Scientist: The target is a STAS domain-containing protein from Streptomyces: MAEERMTDREQVGNLGKLTVVAAATDGIRVLSPAGEIDYTNAETLRQALDVTGITRPRIVVDLRQVTFMDSTGVNILIAAYQAVTAAEGWIRLAAPTQAVLRVLQLVGIDSFIACRPTLREALTP

The starting antibody Fv is: VH: QVQLQESGAGLVKPSETLSLTCGVAGGSISYHFLSWIRQPPGKGLEWIGEIRVSGSIKYNPSLKSRVTISVDTSKSQFSLKLSSVTAADTAVYYCARSTDDDDHPNLIAYWGQGTLVTVSS VL: DIQMTQSPSILSASVGDRVTITCRASQSELTIYAWYQQKPGKAPTLVIYDSTKLASGVPSRFSGTESGTEFTLTISSLQPDDFATYYCQQRSLLTLTFGQGTKLEIK

Backbone model:
């Protein structure tokens, strides 16, 4: 599996009920937030998604361990999409929980950001 | 190659329901936006709405109260129902599917040939 | 709800002319823009996506620009095959909107 070829996982954020772990595979940065994303801790996710100075960034956000996301989290994903697109890269979402998927669909973010049921599918071209 | 084909009745009576089906061949529908667009004779394009197999459905606000879009993955088909039609709903109806490019998931790339539906007594 | 104004409605031009069609949006929030060409009796075909990028197989005489809420389609040297109706298209988070269309006619 693509997950078997990832670099060592590195915790890049820990605030409140949210941790964020980063890894890489095949030039793709994989971010794995775990817990709840809300206004109290969303800055941790925003910083992990920062692509300033990166050429053609390729990011997958693995949402399988995210149990809750409010509008702050959604806005951070939108801002990340805009930044990644401006740098001629891409961002994809993987494995959202049912609760998070409903939020993404309600806002319409799936119109801009590809969302796949599994990490493997999100990593596949 | 992806091919789309509209089917359904070409004549519908006022106040009844317009019903169309789009068959999709030569490609998947699993992760794509599946759209309906119409064009009244001599007029411009109007987006009706779109559906994704995952259950994401979006409708044109001006039509939302009368529109239902659905998908049948086992038949590789999706459908449009428009209730309470009037002469203003006479149009060529197109079905369409988004691109295979994950970097542009909502870009409409494949269109059916269109089917005229006339609302008349 | 984002509104678009496309101009002109009708454009008369000769083969070899440079033509520009303009689409203006009411807001500049997160949106993706495209241009479609439609010939009589046919379905639309994609010309420009992401405001400036040529769709596969589209001649290089077509170009698109974006400045704020103004989006243009330009044909640098008009060919006989280019006489058609052109639509700008805007997608926001929840909606997709077409401009009113520009019919490009032989002068």
């Amino acid at each position: 599996m693509a997950e078997e070829r990832m670099t060592d996982r590195e915790q890049v954020g820990n605030l409140g009920k949210l941790t964020v772990v980063a890894a890489a595979t095949d030039g793709i940065r994989v971010l794995s937030p775990a817990g709840e994303i809300d206004y109290t801790n969303a800055e941790t996710l925003r910083q992990a998604l920062d692509v300033t100075g990166i050429t053609r960034p390729r990011i997958v956000v693995d949402l399988r361990q995210v149990t809750f996301m409010d509008s702050t989290g959604v806005n951070i994903l939108i801002a990340a999409y805009q930044a990644v697109t401006a740098a001629e890269g891409w961002i994809r979402l993987a494995a959202p929980t049912q609760a998070v998927l409903r939020v993404l669909q309600l806002v319409g973010i799936d119109s801009f950001i590809a969302c796949r049921p599994t990490l493997r599918e999100a990593l596949t071209p | 190659q992806v091919q789309l084909q509209e089917s359904g009745a070409g004549l519908v009576k006022p106040s009844e329901t317009l019903s169309l089906t789009c068959g999709v061949a030569g490609g998947s529908i699993s992760y794509h936006f599946l759209s309906w667009i119409r064009q009244p004779p001599g007029k411009g394009l109007e987006w009706i709405g779109e559906i994704r197999v995952s259950g994401s459905i979006k409708y044109n606000p001006s039509l939302k109260s009368r529109v239902t879009i659905s998908v049948d993955t086992s038949k590789s088909q999706f459908s449009l129902k428009l209730s309470s039609v009037t002469a203003a709903d006479t149009a060529v109806y197109y079905c369409a599917r988004s691109t295979d490019d994950d970097d542009h998931p909502n870009l409409i790339a494949y269109w059916g040939q269109g089917t005229l539906v006339t609302v008349s007594s | 709800d984002i509104q678009m104004t496309q101009s002109p409605s009708i454009l008369s031009a000769s083969v070899g002319d440079r033509v520009t069609i303009t689409c203006r949006a009411s807001q500049s929030e997160l949106t993706i823009y495209a241009w479609y060409q439609q010939k009589p009796g046919k379905a639309p075909t994609l010309v420009i996506y992401d405001s400036t990028k040529l769709a596969s197989g589209v001649p290089s005489r077509f170009s698109g620009t974006e400045s704020g809420t103004e989006f243009t389609l330009t044909i640098s040297s008009l060919q006989p095959d280019d006489f058609a109706t052109y639509y700008c298209q805007q997608r926001s988070l929840l909606t997709l909107t077409f401009g009113q269309g520009t019919k490009l006619e032989i002068k």

Colleague: Every structure and binding outcome we discuss is a computational prediction, not a measurement.

Scientist: Numbering sequentially along the heavy chain (HC) and light chain (LC), the first mutant has HC Asn106 to Thr and LC Thr31 to Ser. Is it at least as good as the start?

Colleague: Yes, it is predicted to be far better, and it becomes the parent for further swaps. Like Asn, HC Thr106 rests against target Ser111 and hydrogen-bonds to its backbone. LC position 31 only grazes target Phe112 either way. Elsewhere, HC Tyr31 gains packing against target Glu121, and HC Pro105 against target Ile113. The loops may settle more snugly, but neither swap can be credited alone.

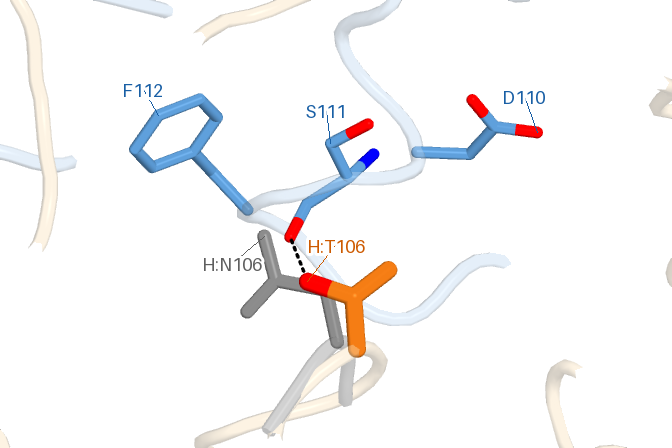
HC Asn106 to Thr, with the old side chain gray, the new one orange, and target Asp110, Ser111 and Phe112 blue. In every panel, a dashed line is a polar contact in that particular model; the text goes by what most predictions agree on, which may be fewer bonds.

Scientist: Does LC Leu30 to Trp make the binder less sticky?

Colleague: Yes, far less sticky in the prediction. Leu lies against target Gln82 and Phe112, whereas the Trp mutant has no reliable bound arrangement. Its large ring system may not fit against these helical residues.

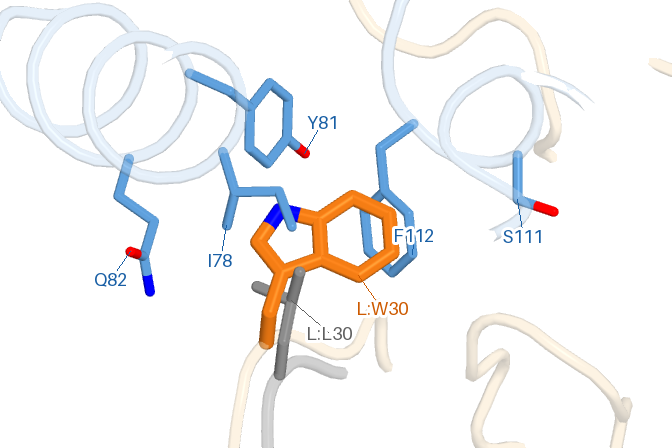
LC Leu30 to Trp, overlaid on the parent's pose, with target Ile78, Tyr81, Gln82 and Phe112.

Scientist: Is LC Leu30 to Ile likely to strengthen binding?

Colleague: No, it is predicted to be neutral, so Leu stays. Ile still touches target Gln82 and Phe112 and also reaches Ile78 and Tyr81. HC Arg52 gains packing against target Asp110, but the packing that came with the first mutant disappears. A nonpolar side chain of Leu's size seems to serve equally well.

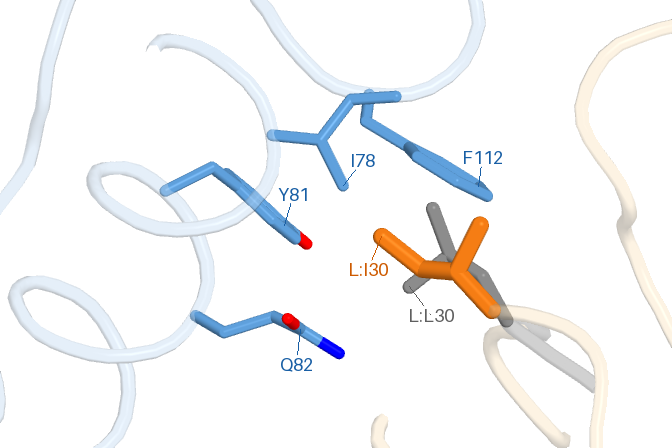
LC Leu30 to Ile beside target Ile78, Tyr81, Gln82 and Phe112.

Scientist: Does HC Lys58 to Gln, together with LC Arg91 to Thr, at least match the parent?

Colleague: No, its predicted binding falls far short. In the parent, HC Lys58 forms a salt bridge with target Asp110 and a hydrogen bond with Ser111, while LC Arg91 skims target Ser111 and Phe112. The mutant cannot be placed with confidence. Neutral Gln cannot keep a salt bridge, which is a plausible cause, though the LC swap may also contribute.

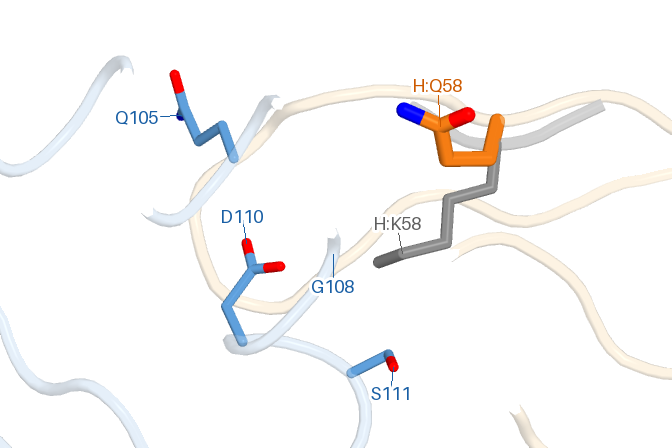
HC Lys58 to Gln near target Gln105, Asp110 and Ser111.

Scientist: With HC Ser56 to Arg, does the binder lose its grip?

Colleague: Yes, the modelled grip is much weaker. The small Ser fits against target Gln105 and hydrogen-bonds to Asp110. With Arg, no convincing complex emerges. A positive charge near an acidic residue sounds attractive, but there is probably too little room for so long a side chain.

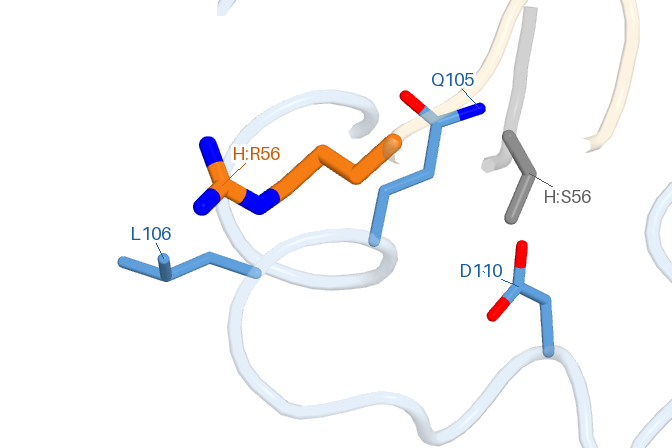
HC Ser56 to Arg with target Gln105, Leu106 and Asp110.

Scientist: Are LC Leu30 to Tyr and LC Ile32 to Val together likely to tighten binding?

Colleague: No, they are predicted to weaken it greatly. Both original residues touch target Phe112, and the Leu also meets target Gln82. How the mutant would sit is uncertain. The Trp result suggests that an aromatic ring is again too bulky, but the Val swap isn't tested alone.

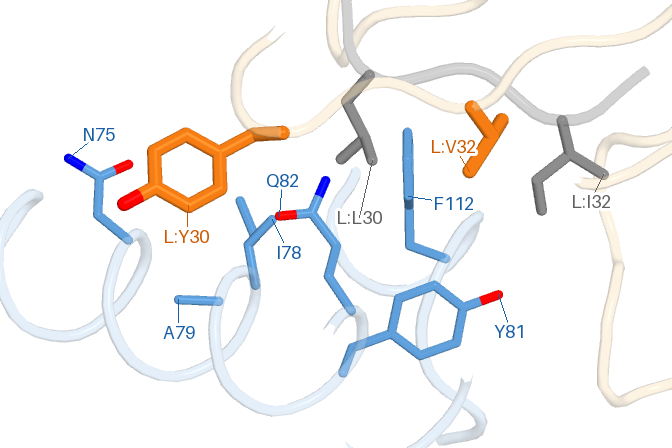
LC Leu30 to Tyr and LC Ile32 to Val, with target Ile78, Tyr81, Gln82 and Phe112.

Scientist: I need something at least as good as the parent. Does HC Lys58 to Arg clear that bar?

Colleague: Yes, it surpasses it in predicted binding and becomes the new parent. Arg keeps the salt bridge to target Asp110 and the hydrogen bond to Ser111, and adds a hydrogen bond to the Gln105 backbone. Its broad guanidinium group can reach more partners than Lys's amine, which likely helps. HC Ser56 stops packing against target Gln105, but the HC Ser54 backbone now bonds to that residue, and LC Arg91 bonds to target Ser111.

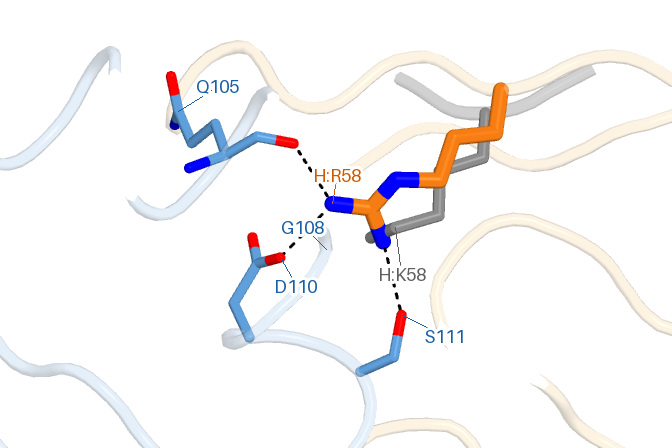
HC Lys58 to Arg among target Gln105, Gly108, Asp110 and Ser111.

Scientist: Is the binder less sticky with LC Leu93 to Thr?

Colleague: No, it is computed to be about as sticky, and Leu is kept. Thr loses contact with target Val107 but still meets Gly108 and Phe112, and its backbone still hydrogen-bonds to target Ser111. HC Arg52 also loses a hydrogen bond to the target Cys115 backbone. Leu's extra reach appears dispensable.

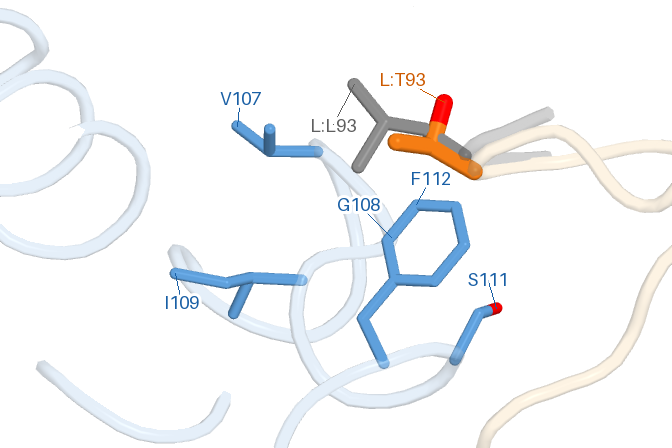
LC Leu93 to Thr beside target Val107, Gly108, Ser111 and Phe112.

Scientist: Would HC Arg52 to Lys strengthen binding?

Colleague: Yes, that is the prediction, and this mutant takes over as parent. Arg forms a salt bridge with target Asp110 and bonds to the Cys115 backbone, but sits close to the target's positive Arg116. Lys keeps only the salt bridge, and HC Asp102 gains packing against target Arg92. Relief from charge repulsion probably outweighs the lost hydrogen bond.

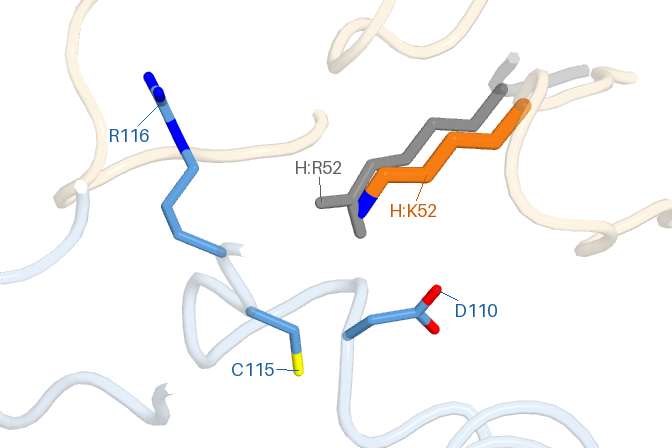
HC Arg52 to Lys with target Asp110, Cys115 and Arg116.

Scientist: Does HC Phe33 to Tyr measure up to this parent?

Colleague: Yes, it is predicted to match it, without replacing it. Either ring lies against target Asp110, and Tyr adds a hydrogen bond there, while HC Pro105 also gains contact with that residue. However, HC Tyr31 loses its packing against target Arg116 and Pro117 and its bond to Glu121. The gains and losses may cancel.

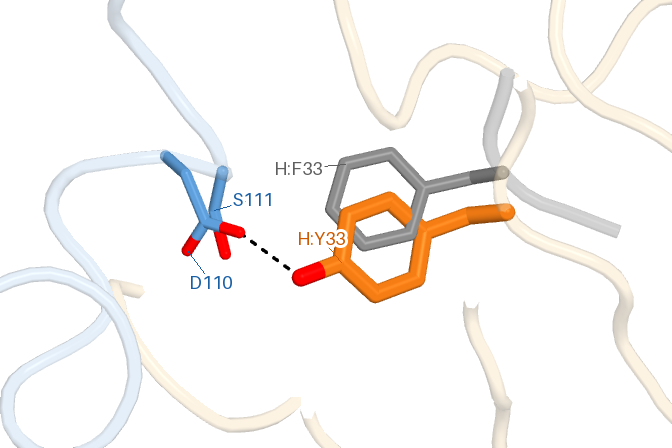
HC Phe33 to Tyr next to target Asp110 and Ser111.

Scientist: Does HC Tyr31 to Trp loosen the binder's hold?

Colleague: No, the expected hold is about the same, so Tyr remains. Tyr covers target Arg116, Pro117 and Glu121 and hydrogen-bonds to the last. Trp retains only the Pro117 contact, and HC Lys52 loses its salt bridge to target Asp110. The contacts don't explain why this costs so little.

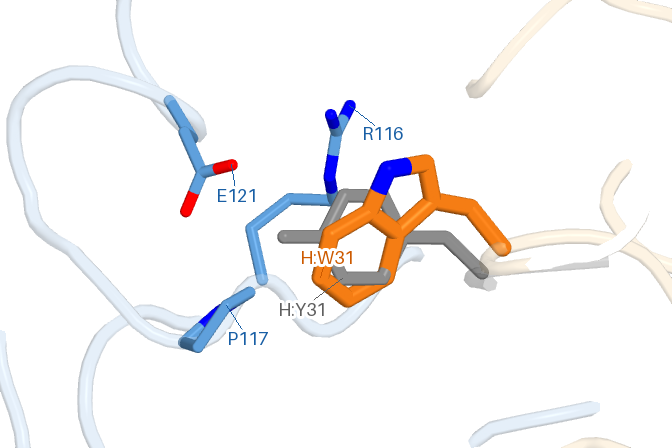
HC Tyr31 to Trp beside target Arg116, Pro117 and Glu121.

Scientist: Is HC Ser54 to His likely to improve affinity?

Colleague: No, predicted affinity hardly moves, and the parent stands. Ser bonds through its backbone to target Gln105, which His merely brushes. HC Tyr31 loses some packing, and the bridge from HC Lys52 to target Asp110 drops out again. Nothing in the contacts visibly compensates.

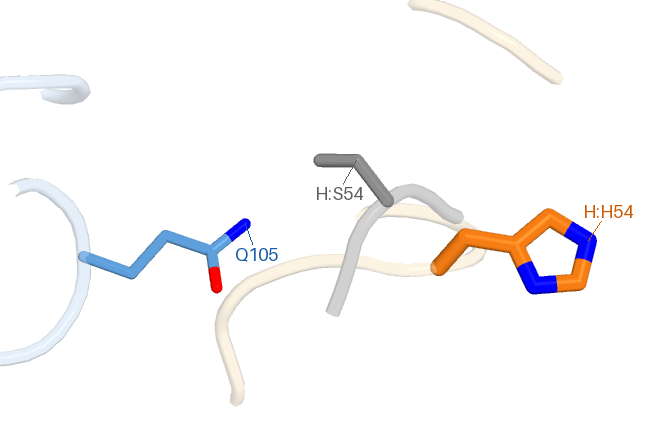
HC Ser54 to His near target Gln105.

Scientist: Is the LC Ser92 to Thr mutant at least the parent's equal?

Colleague: Yes, they are about level in the prediction, so Ser stays. Both residues make only glancing contact with target Ser111 and Phe112, so the added methyl seems to have little to do. HC Tyr31 loses packing against target Glu121 at no evident cost.

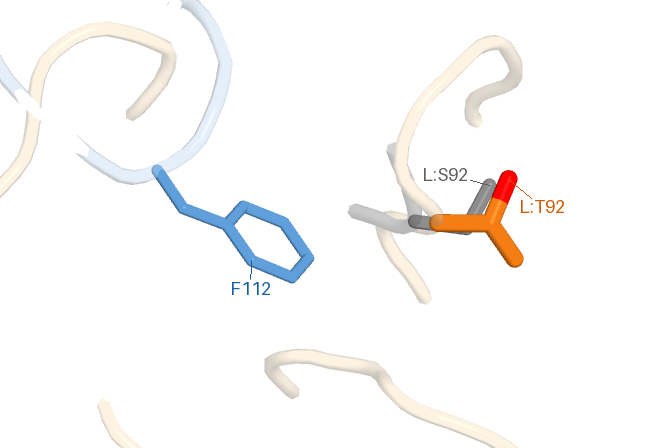
LC Ser92 to Thr near target Phe112.

Scientist: Does stickiness drop with HC Tyr31 to Asp?

Colleague: Yes, it is predicted to drop sharply. Tyr's contacts with target Arg116, Pro117 and Glu121 shrink to a faint touch on Arg116. HC Lys52 loses its salt bridge, and HC Asp102 and HC Pro105 lose packing against target Arg92 and Ser111, respectively. Since Trp is tolerated without the Glu121 hydrogen bond or that bridge, the likelier problems are losing a ring against target Pro117 and placing a negative charge near Glu121.

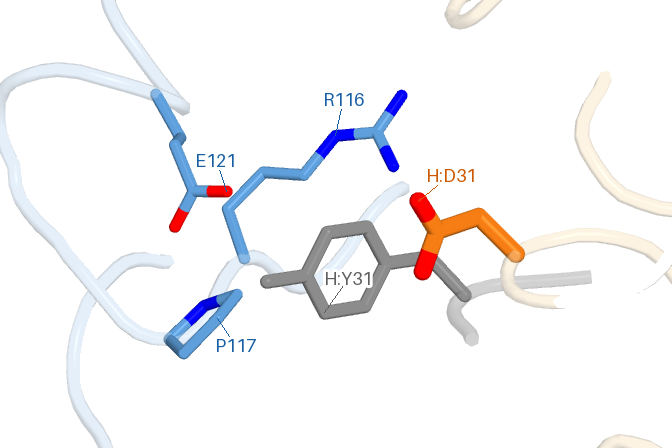
HC Tyr31 to Asp with target Arg116, Pro117 and Glu121.

Scientist: Should LC Ile32 to Ser strengthen binding?

Colleague: No, it is modelled as neutral and isn't carried forward. Ile leans on target Phe112, which Ser scarcely reaches. Some HC packing is lost too, but LC Arg91 now lies against target Phe112 and LC Leu30 against target Ile78, perhaps compensating. This tolerance further implicates Tyr in the earlier mutant that paired it with Val.

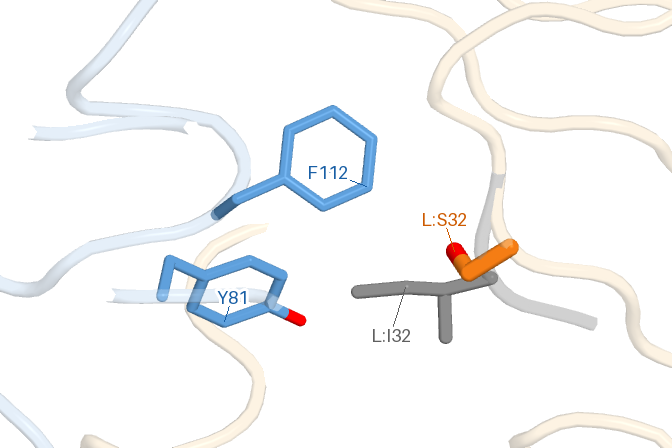
LC Ile32 to Ser beside target Tyr81 and Phe112.

Scientist: On the current parent, does LC Leu30 to Ile clear the bar?

Colleague: Yes, predicted binding again just matches, and Leu is retained. Both touch target Tyr81, Gln82 and Phe112. Ile adds target Ile78, while HC Tyr31 and HC Asp102 lose some packing. As before, touching more of this helix brings no clear benefit.

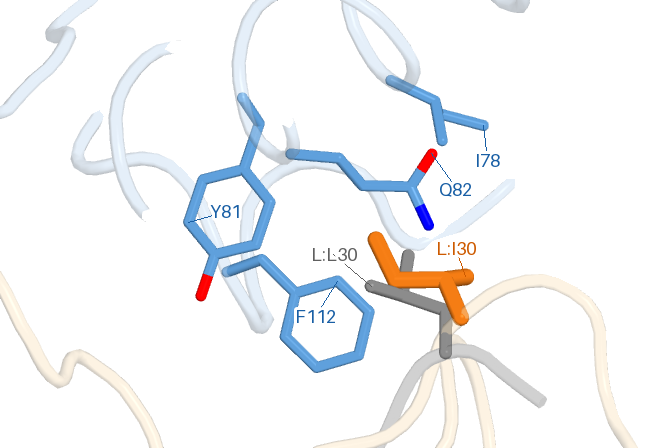
LC Leu30 to Ile among target Ile78, Tyr81, Gln82 and Phe112.

Scientist: Does HC Asp103 to Gly leave the binder less sticky?

Colleague: No, it is predicted to be about equally sticky, and the parent is unchanged. Asp rests on target Trp90 and forms a salt bridge with Arg92. Gly gives up both and only grazes target Phe112. That bridge may barely repay the cost of taking its charges out of water, though the contacts can't establish this.

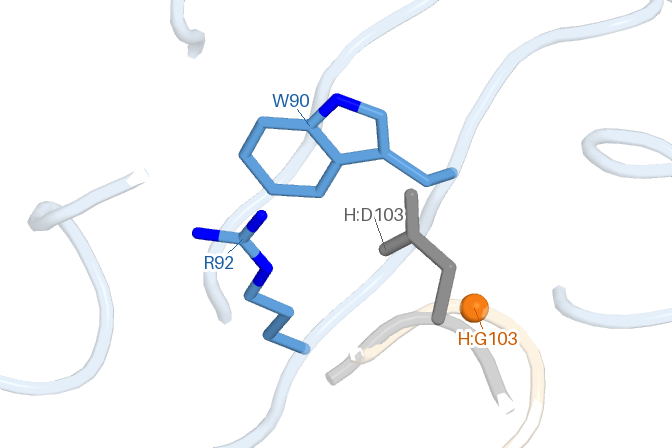
HC Asp103 to Gly near target Trp90 and Arg92.

Scientist: Which design comes out best overall?

Colleague: The one carrying HC Asn106 to Thr, LC Thr31 to Ser, HC Lys58 to Arg and HC Arg52 to Lys. It is predicted to bind far better than the start, with a confidently modelled interface. Its sequence is: VH: QVQLQESGAGLVKPSETLSLTCGVAGGSISYHFLSWIRQPPGKGLEWIGEIKVSGSIRYNPSLKSRVTISVDTSKSQFSLKLSSVTAADTAVYYCARSTDDDDHPTLIAYWGQGTLVTVSS VL: DIQMTQSPSILSASVGDRVTITCRASQSELSIYAWYQQKPGKAPTLVIYDSTKLASGVPSRFSGTESGTEFTLTISSLQPDDFATYYCQQRSLLTLTFGQGTKLEIK

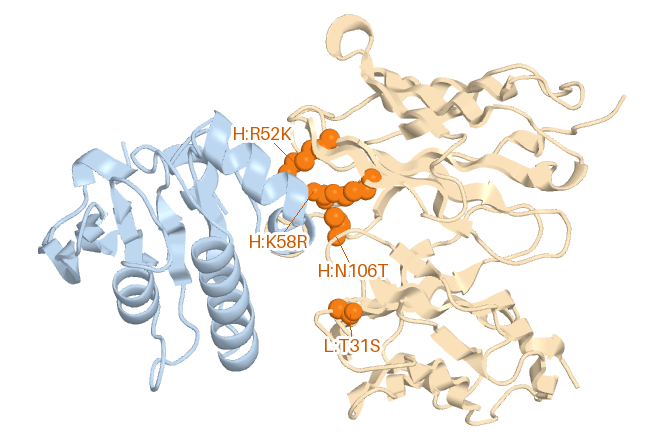
The final complex, with the target pale blue, the binder pale orange, and side chains that differ from the start as orange spheres.

Scientist: So what does this target want from a binder?

Colleague: The predictions favor carefully placed positive charge around target Asp110: Arg at HC 58, where it also reaches target Gln105 and Ser111, and Lys at HC 52, where it avoids target Arg116. Nearby they favor a small Ser at HC 56. Thr at HC 106 bonds to the target Ser111 backbone, although its benefit is seen only together with LC Ser31.

They also favor an aromatic ring at HC 31 against target Pro117, and Leu or Ile at LC 30 against target Tyr81, Gln82 and Phe112. HC 33, 54 and 103 and LC 32, 92 and 93 each tolerate the single swap tried. The predictions argue against Asp at HC 31, Arg at HC 56 and Trp at LC 30 and, less certainly because these come from paired swaps, against Tyr at LC 30 or removing the charge at HC 58.